Engineer: A glutamate sits among aromatic side chains at this site on a cyclophilin-like domain-containing protein from Pseudomonadota.

The target is: MNDAHQTAYFTANGQTFDIQLENNPTAQAFAELLPLDLTMRDHLNNEKFAALPNALPRQDQTAGYIQTGDIMLYQGGTLVVFYECFTSSYRYTRIGKINNPDQLKQALGRKDVQVKLTIE

The starting nanobody is: QVQLVESGGGSAQPGGSLRLSCAVSGSTSGFVRMGWFRQAPGKQRELVARIDVLYGETNYADSVKGRFTISRDNGWNTVYLQSNSLKPEDSAVYYCNVERYDSDTESTEDYWGQGTQVTVSS

Analyst: That is target E47, modelled hydrogen-bonding to binder Y55 in CDR2. Every structure and binding outcome here is computed, not measured. Numbering runs sequentially along each chain, and each step is compared with the parent, the best design so far.

Engineer: With S29K and Y55I, is binding tightened or loosened?

Analyst: Greatly loosened, by prediction. In the parent, S29 hydrogen-bonds to target D112, while Y55 bonds to target E47 and Y92 and nestles against Y74, Y90 and Y92. Isoleucine lacks both ring and hydroxyl, but the variant cannot be placed reliably, so blame is uncertain.

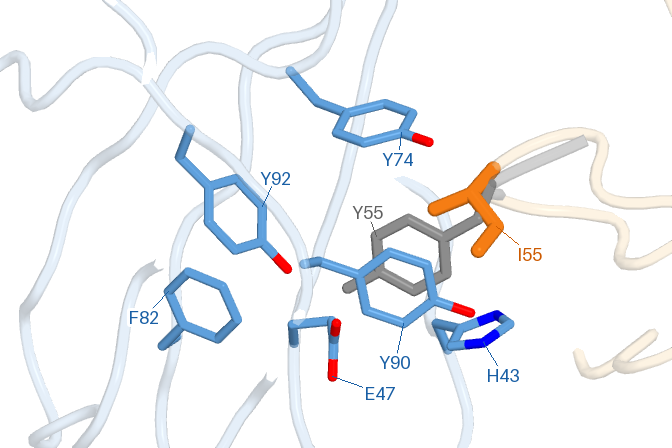
Y55I overlaid on the parent's pose, old side chain gray and new orange, with target residues including E47, Y74 and Y92 in blue. Each close-up shows one of several predicted models, with close polar atoms joined by dashes; the text goes by what most predictions agree on, which may be fewer bonds.

Engineer: Say what L54P, Y55R and D104L do to the interaction.

Analyst: They are predicted to loosen it sharply. Binder L54 normally rests on target H43, E47 and F49, and binder D104 pairs with target R110. No dependable pose emerges; proline may distort CDR2 just as Y55 loses its ring.

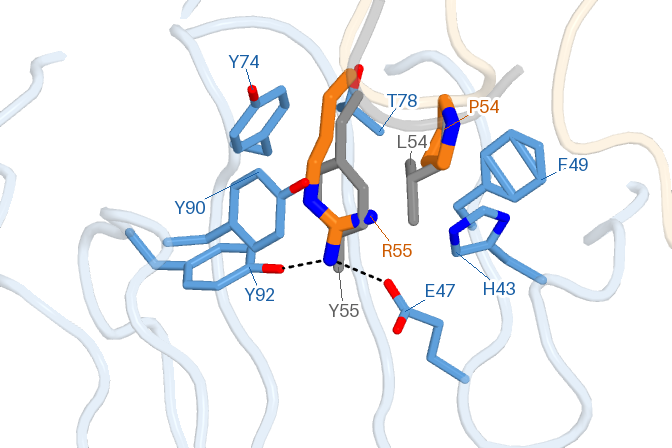
Y55R and L54P beside target H43, E47, F49 and Y92.

Engineer: L54Y, Y55S and E57F: keep or toss?

Analyst: Toss; predicted binding is far worse, with no trustworthy placement. Phenylalanine cannot reproduce binder E57's hydrogen bond to target Y90, and serine probably leaves a gap among the target's tyrosines.

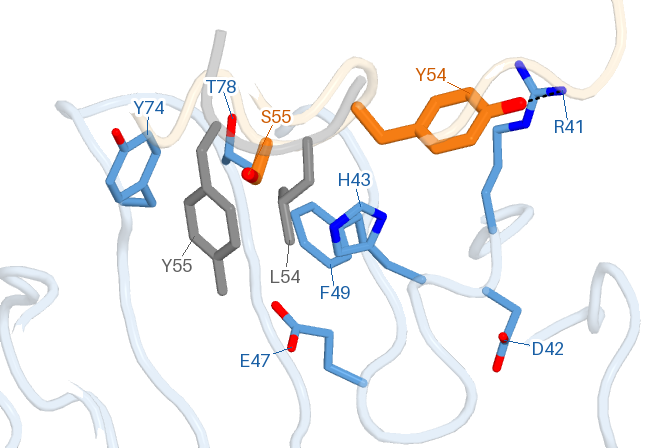
L54Y and Y55S near target H43, E47, F49 and Y74.

Engineer: Does Y101Q tighten or loosen binding?

Analyst: It tightens it in the model, giving a new parent. This CDR3 tyrosine lay against target L44 and N45; glutamine hydrogen-bonds to target D42 and the L44 backbone. Its amide may suit that polar edge, though contacts elsewhere shift too.

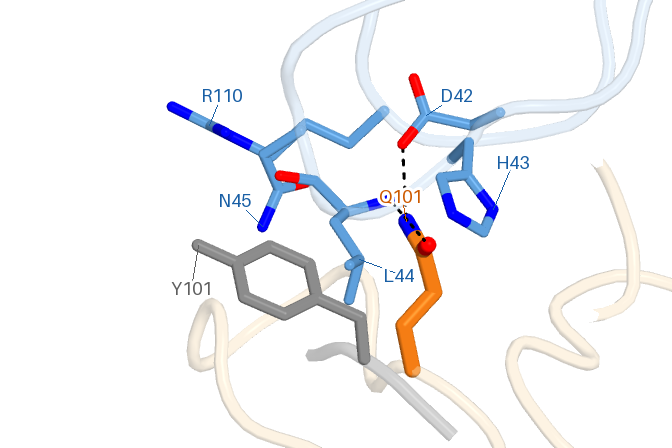
Y101Q with target D42, L44 and N45.

Engineer: What do S29P and S103G do to the interaction?

Analyst: They loosen it, as computed. Proline in CDR1 gives up the hydrogen bond to target D112, and glycine in CDR3 only grazes target K111, where serine rested. Either loss could matter.

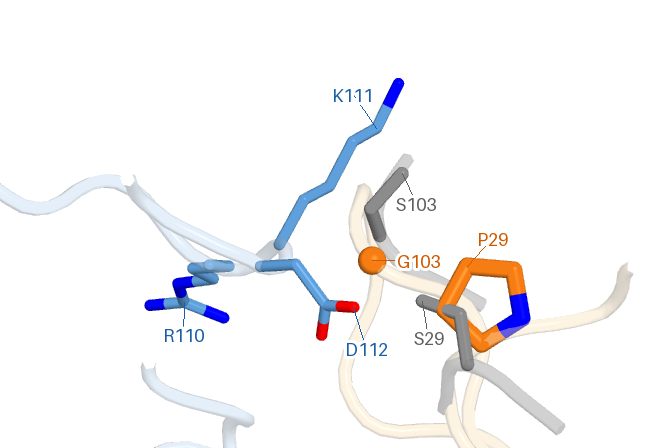
S103G and S29P near target R110, K111 and D112.

Engineer: Keep or toss Y55R with E106L?

Analyst: Toss; expected binding falls steeply. The swaps remove the ring among the target's tyrosines and binder E106's salt bridge to target R110. The new arrangement is too uncertain to read.

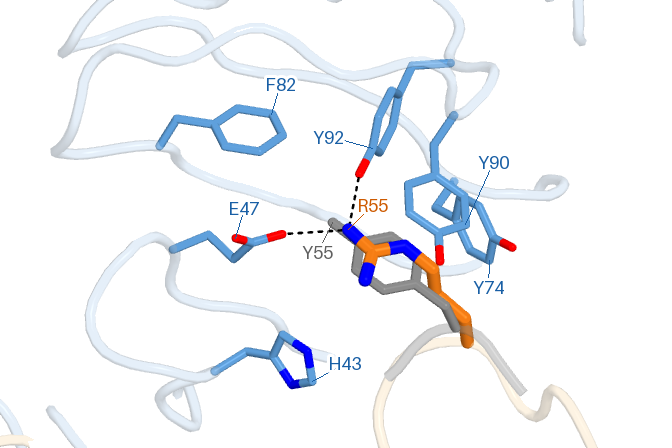
Y55R amid target E47, Y74, Y90 and Y92.

Engineer: With V32S, Y55F and E106R, tighter or looser?

Analyst: Much looser, the prediction says, with no settled pose. Phenylalanine lacks the hydrogen-bonding hydroxyl, serine offers target L44 less hydrophobic surface, and arginine may repel target R110.

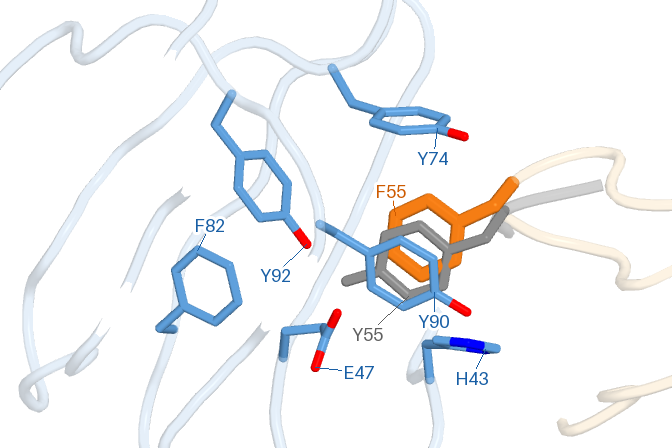
Y55F with target E47, Y74, Y90 and Y92.

Engineer: Say what T28L, S29N and E106D do.

Analyst: Nothing notable; the modelled interaction holds, and the parent stays. Binder N29 bonds to the target's D112 backbone, and binder W76 gains target F49 and A51. That may offset the bonds lost from binder positions 28, 101 and 106.

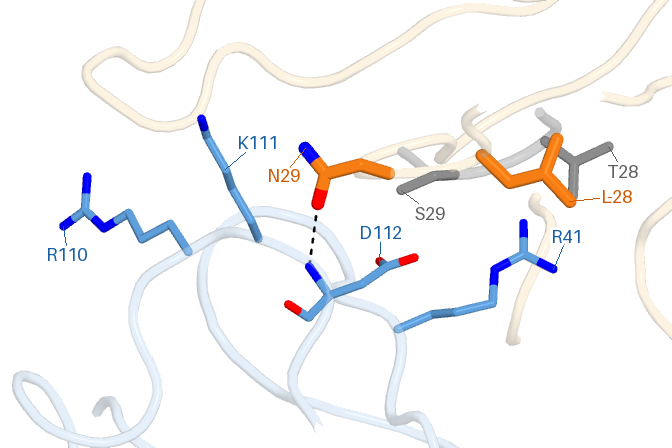
S29N and T28L beside target R41, K111 and D112.

Engineer: F31L and D52N: keep or toss?

Analyst: Keep; predicted binding improves, making this the parent. The swapped residues hardly explain it: F31 only brushed target R41, leucine makes no lasting contact, and N52 loses the bond to target H43. The gain may come from the framework, where binder G75 now bonds to target R41 and binder W76 leans on target R41 and F49.

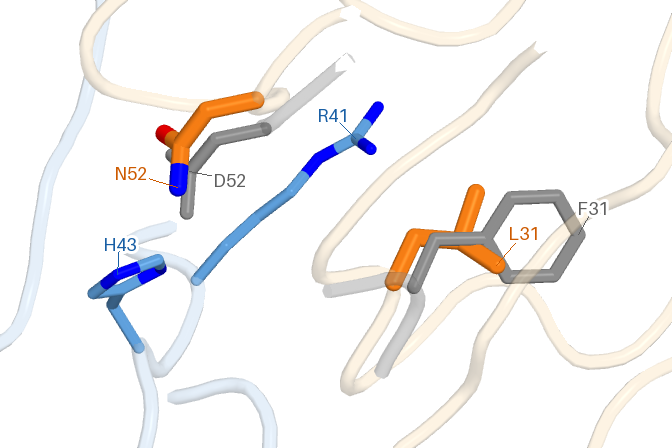
D52N and F31L near target R41 and H43.

Engineer: Do Q101Y, S103G and S107T tighten or loosen binding?

Analyst: They tighten it, by prediction, and all carry forward. Y101 trades a hydrogen bond to the target's L44 backbone for packing against L44 and N45. G103 leaves target R110 and K111 and bonds through its backbone to N45, perhaps helped by glycine's flexibility. Binder position 107 makes no stable contact either way. No swap earns sole credit.

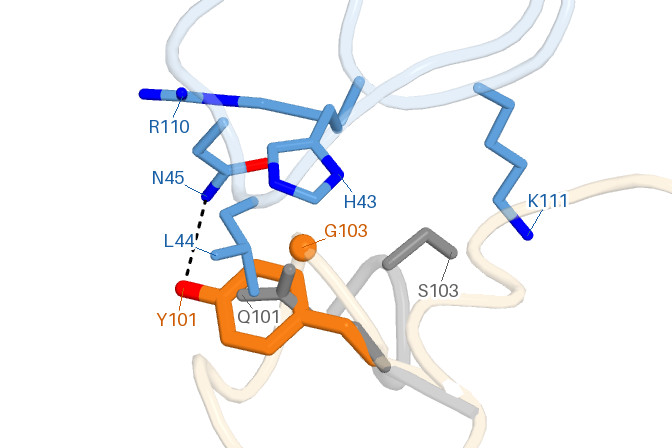
Q101Y and S103G with target L44, N45, R110 and K111.

Engineer: What do Y55A, E57D and G103T do to the interaction?

Analyst: They loosen it severely in the model, leaving no credible pose. Alanine removes the ring, aspartate may fall short of target Y90, and threonine may resist the backbone shape that reaches target N45.

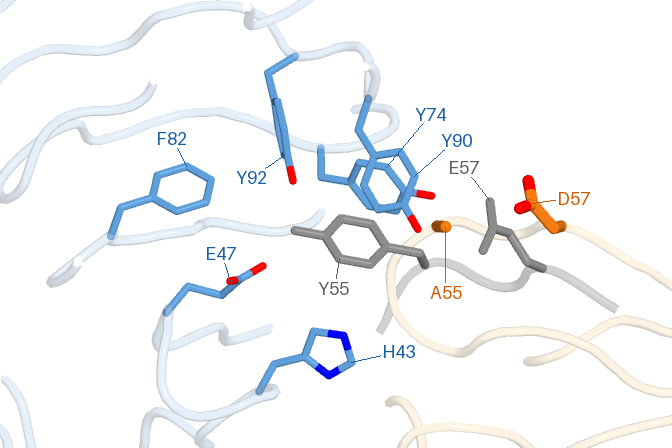
Y55A and E57D near target E47, Y74, Y90 and Y92.

Engineer: G30H with L54D: keep or toss?

Analyst: Toss; computed binding is far worse. Binder G30 only skimmed target D42, whereas binder L54 lay against target H43, E47 and F49. Aspartate there plausibly repels E47, but without a reliable structure, histidine's bulk is also suspect.

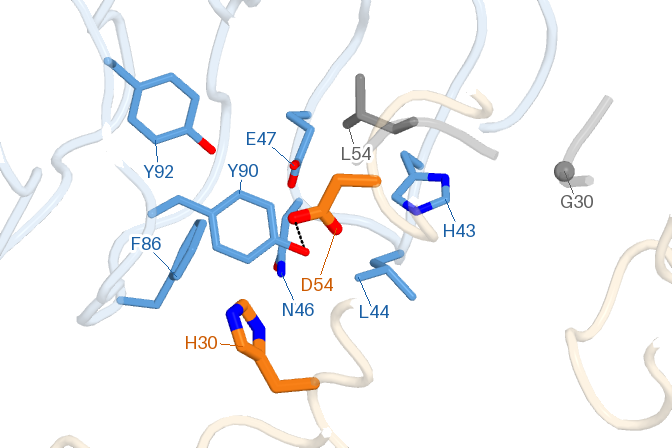
L54D and G30H with target H43, L44 and E47.

Engineer: With G30K alone, tightened or loosened?

Analyst: Loosened, going by the prediction. Where glycine hardly touched, lysine forms a salt bridge with target D42 and hydrogen bonds to target N45 and the R110 backbone, while binder S29 slips off target K111. Those contacts don't explain the decline; CDR1 may need glycine's backbone freedom.

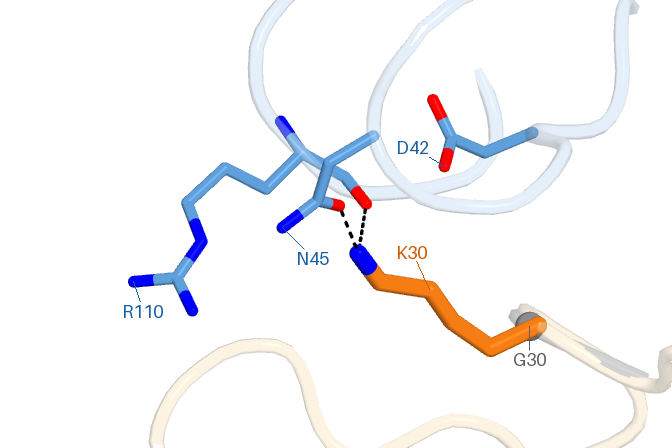
G30K beside target D42, N45 and R110.

Engineer: Say what V53A, G103S and E106S do.

Analyst: They loosen the predicted interaction greatly. S103 rests on target R110 instead of bonding to N45, the faint contacts of binder positions 53 and 106 vanish, and binder W76 stops packing against target R41. The N45 bond may matter, but this step doesn't isolate it.

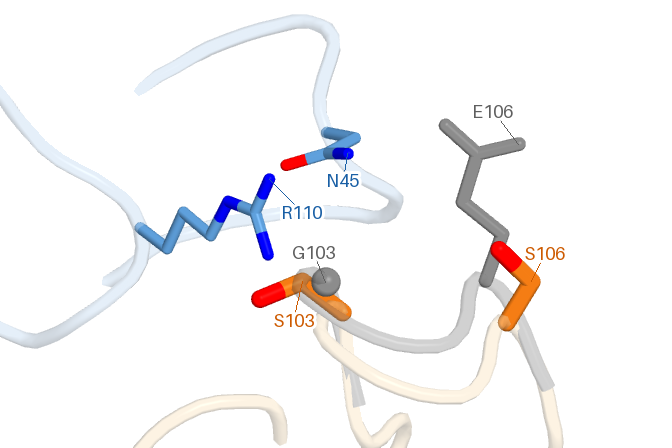
G103S and E106S near target N45 and R110.

Engineer: S29L, L31A and Y55F: keep or toss?

Analyst: Toss; modelled binding drops heavily, and the placement is unclear. In the parent, S29 lies against target K111 and L31 just brushes target R41. Losing Y55's hydroxyl is again a plausible cause, though the CDR1 swaps could contribute.

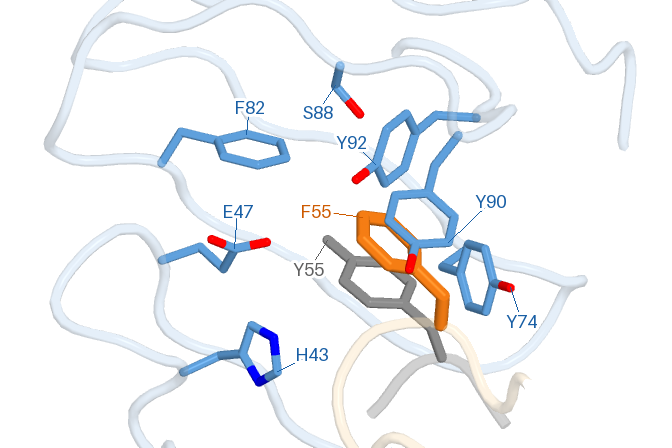
Y55F overlaid on the parent's pose, with target E47, Y74, Y90 and Y92.

Engineer: Does Y55R by itself tighten or loosen binding?

Analyst: It loosens it, as modelled. Arginine forms a salt bridge with target E47 and keeps the bonds to target Y74 and Y92, but no longer packs against Y92, and binder L54 loses E47. Charge pairing apparently cannot replace the ring's fit. The steeper losses in earlier steps with Y55R may therefore involve its companion swaps.

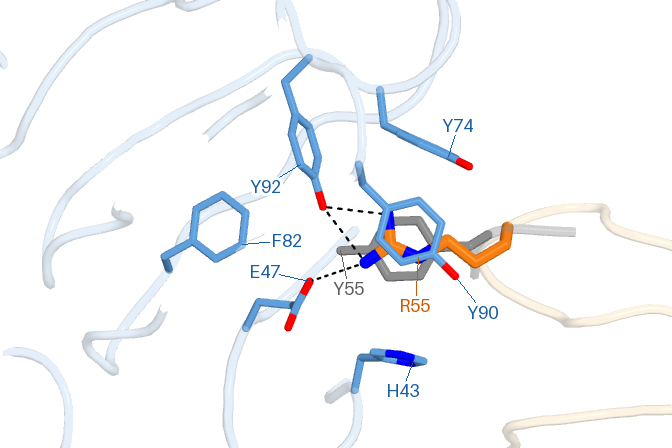
Y55R among target E47, Y74, Y90 and Y92.

Engineer: What do S29T and E57P do to the interaction?

Analyst: They are expected to loosen it drastically. Threonine preserves contact with target K111, but proline abandons target Y90, and binder Y55 loses its backbone bond to target Y74. Binder V32 and L54 also shed packing. Proline bending CDR2 seems the likelier cause.

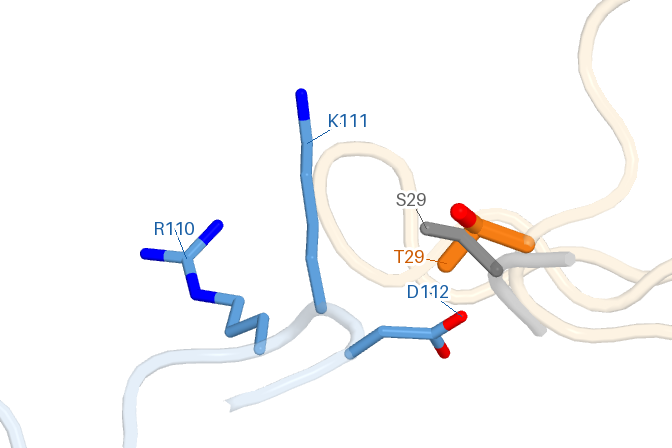
S29T near target R110, K111 and D112.

Engineer: Which design comes out best?

Analyst: The one carrying F31L, D52N, S103G and S107T, with position 101 back to tyrosine. Its interface is confidently modelled, and its predicted binding is far better than the starting design's: QVQLVESGGGSAQPGGSLRLSCAVSGSTSGLVRMGWFRQAPGKQRELVARINVLYGETNYADSVKGRFTISRDNGWNTVYLQSNSLKPEDSAVYYCNVERYDGDTETTEDYWGQGTQVTVSS

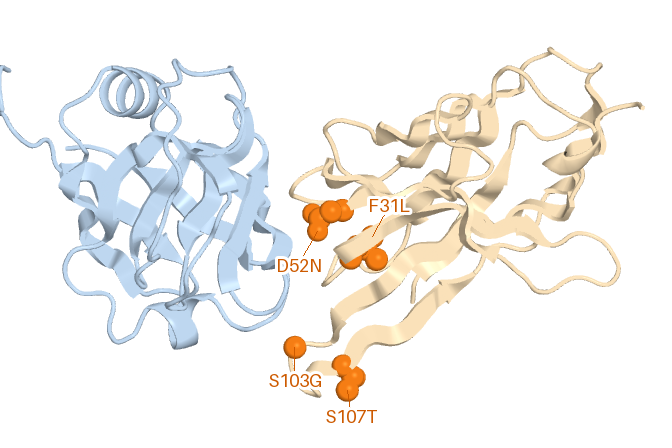
The final complex, target pale blue and binder pale orange, with side chains that differ from the start as orange spheres.

Engineer: So what does this target want from a binder?

Analyst: The predictions favor an intact CDR2: hydrophobic L54 against target H43, E47 and F49; Y55 with its ring among the target's tyrosines and its hydroxyl available to E47; and E57 reaching target Y90. Around that core, they favor binder V32 and Y101 covering target L44, a glycine at 103 bonding to target N45, and framework G75, W76 and N77 engaging target R41.

They disfavor replacing binder Y55 or putting lysine at 30. Proline in CDR2 and an acid at 54 also look risky, though these appear only alongside other swaps. An added salt bridge does not guarantee better predicted binding.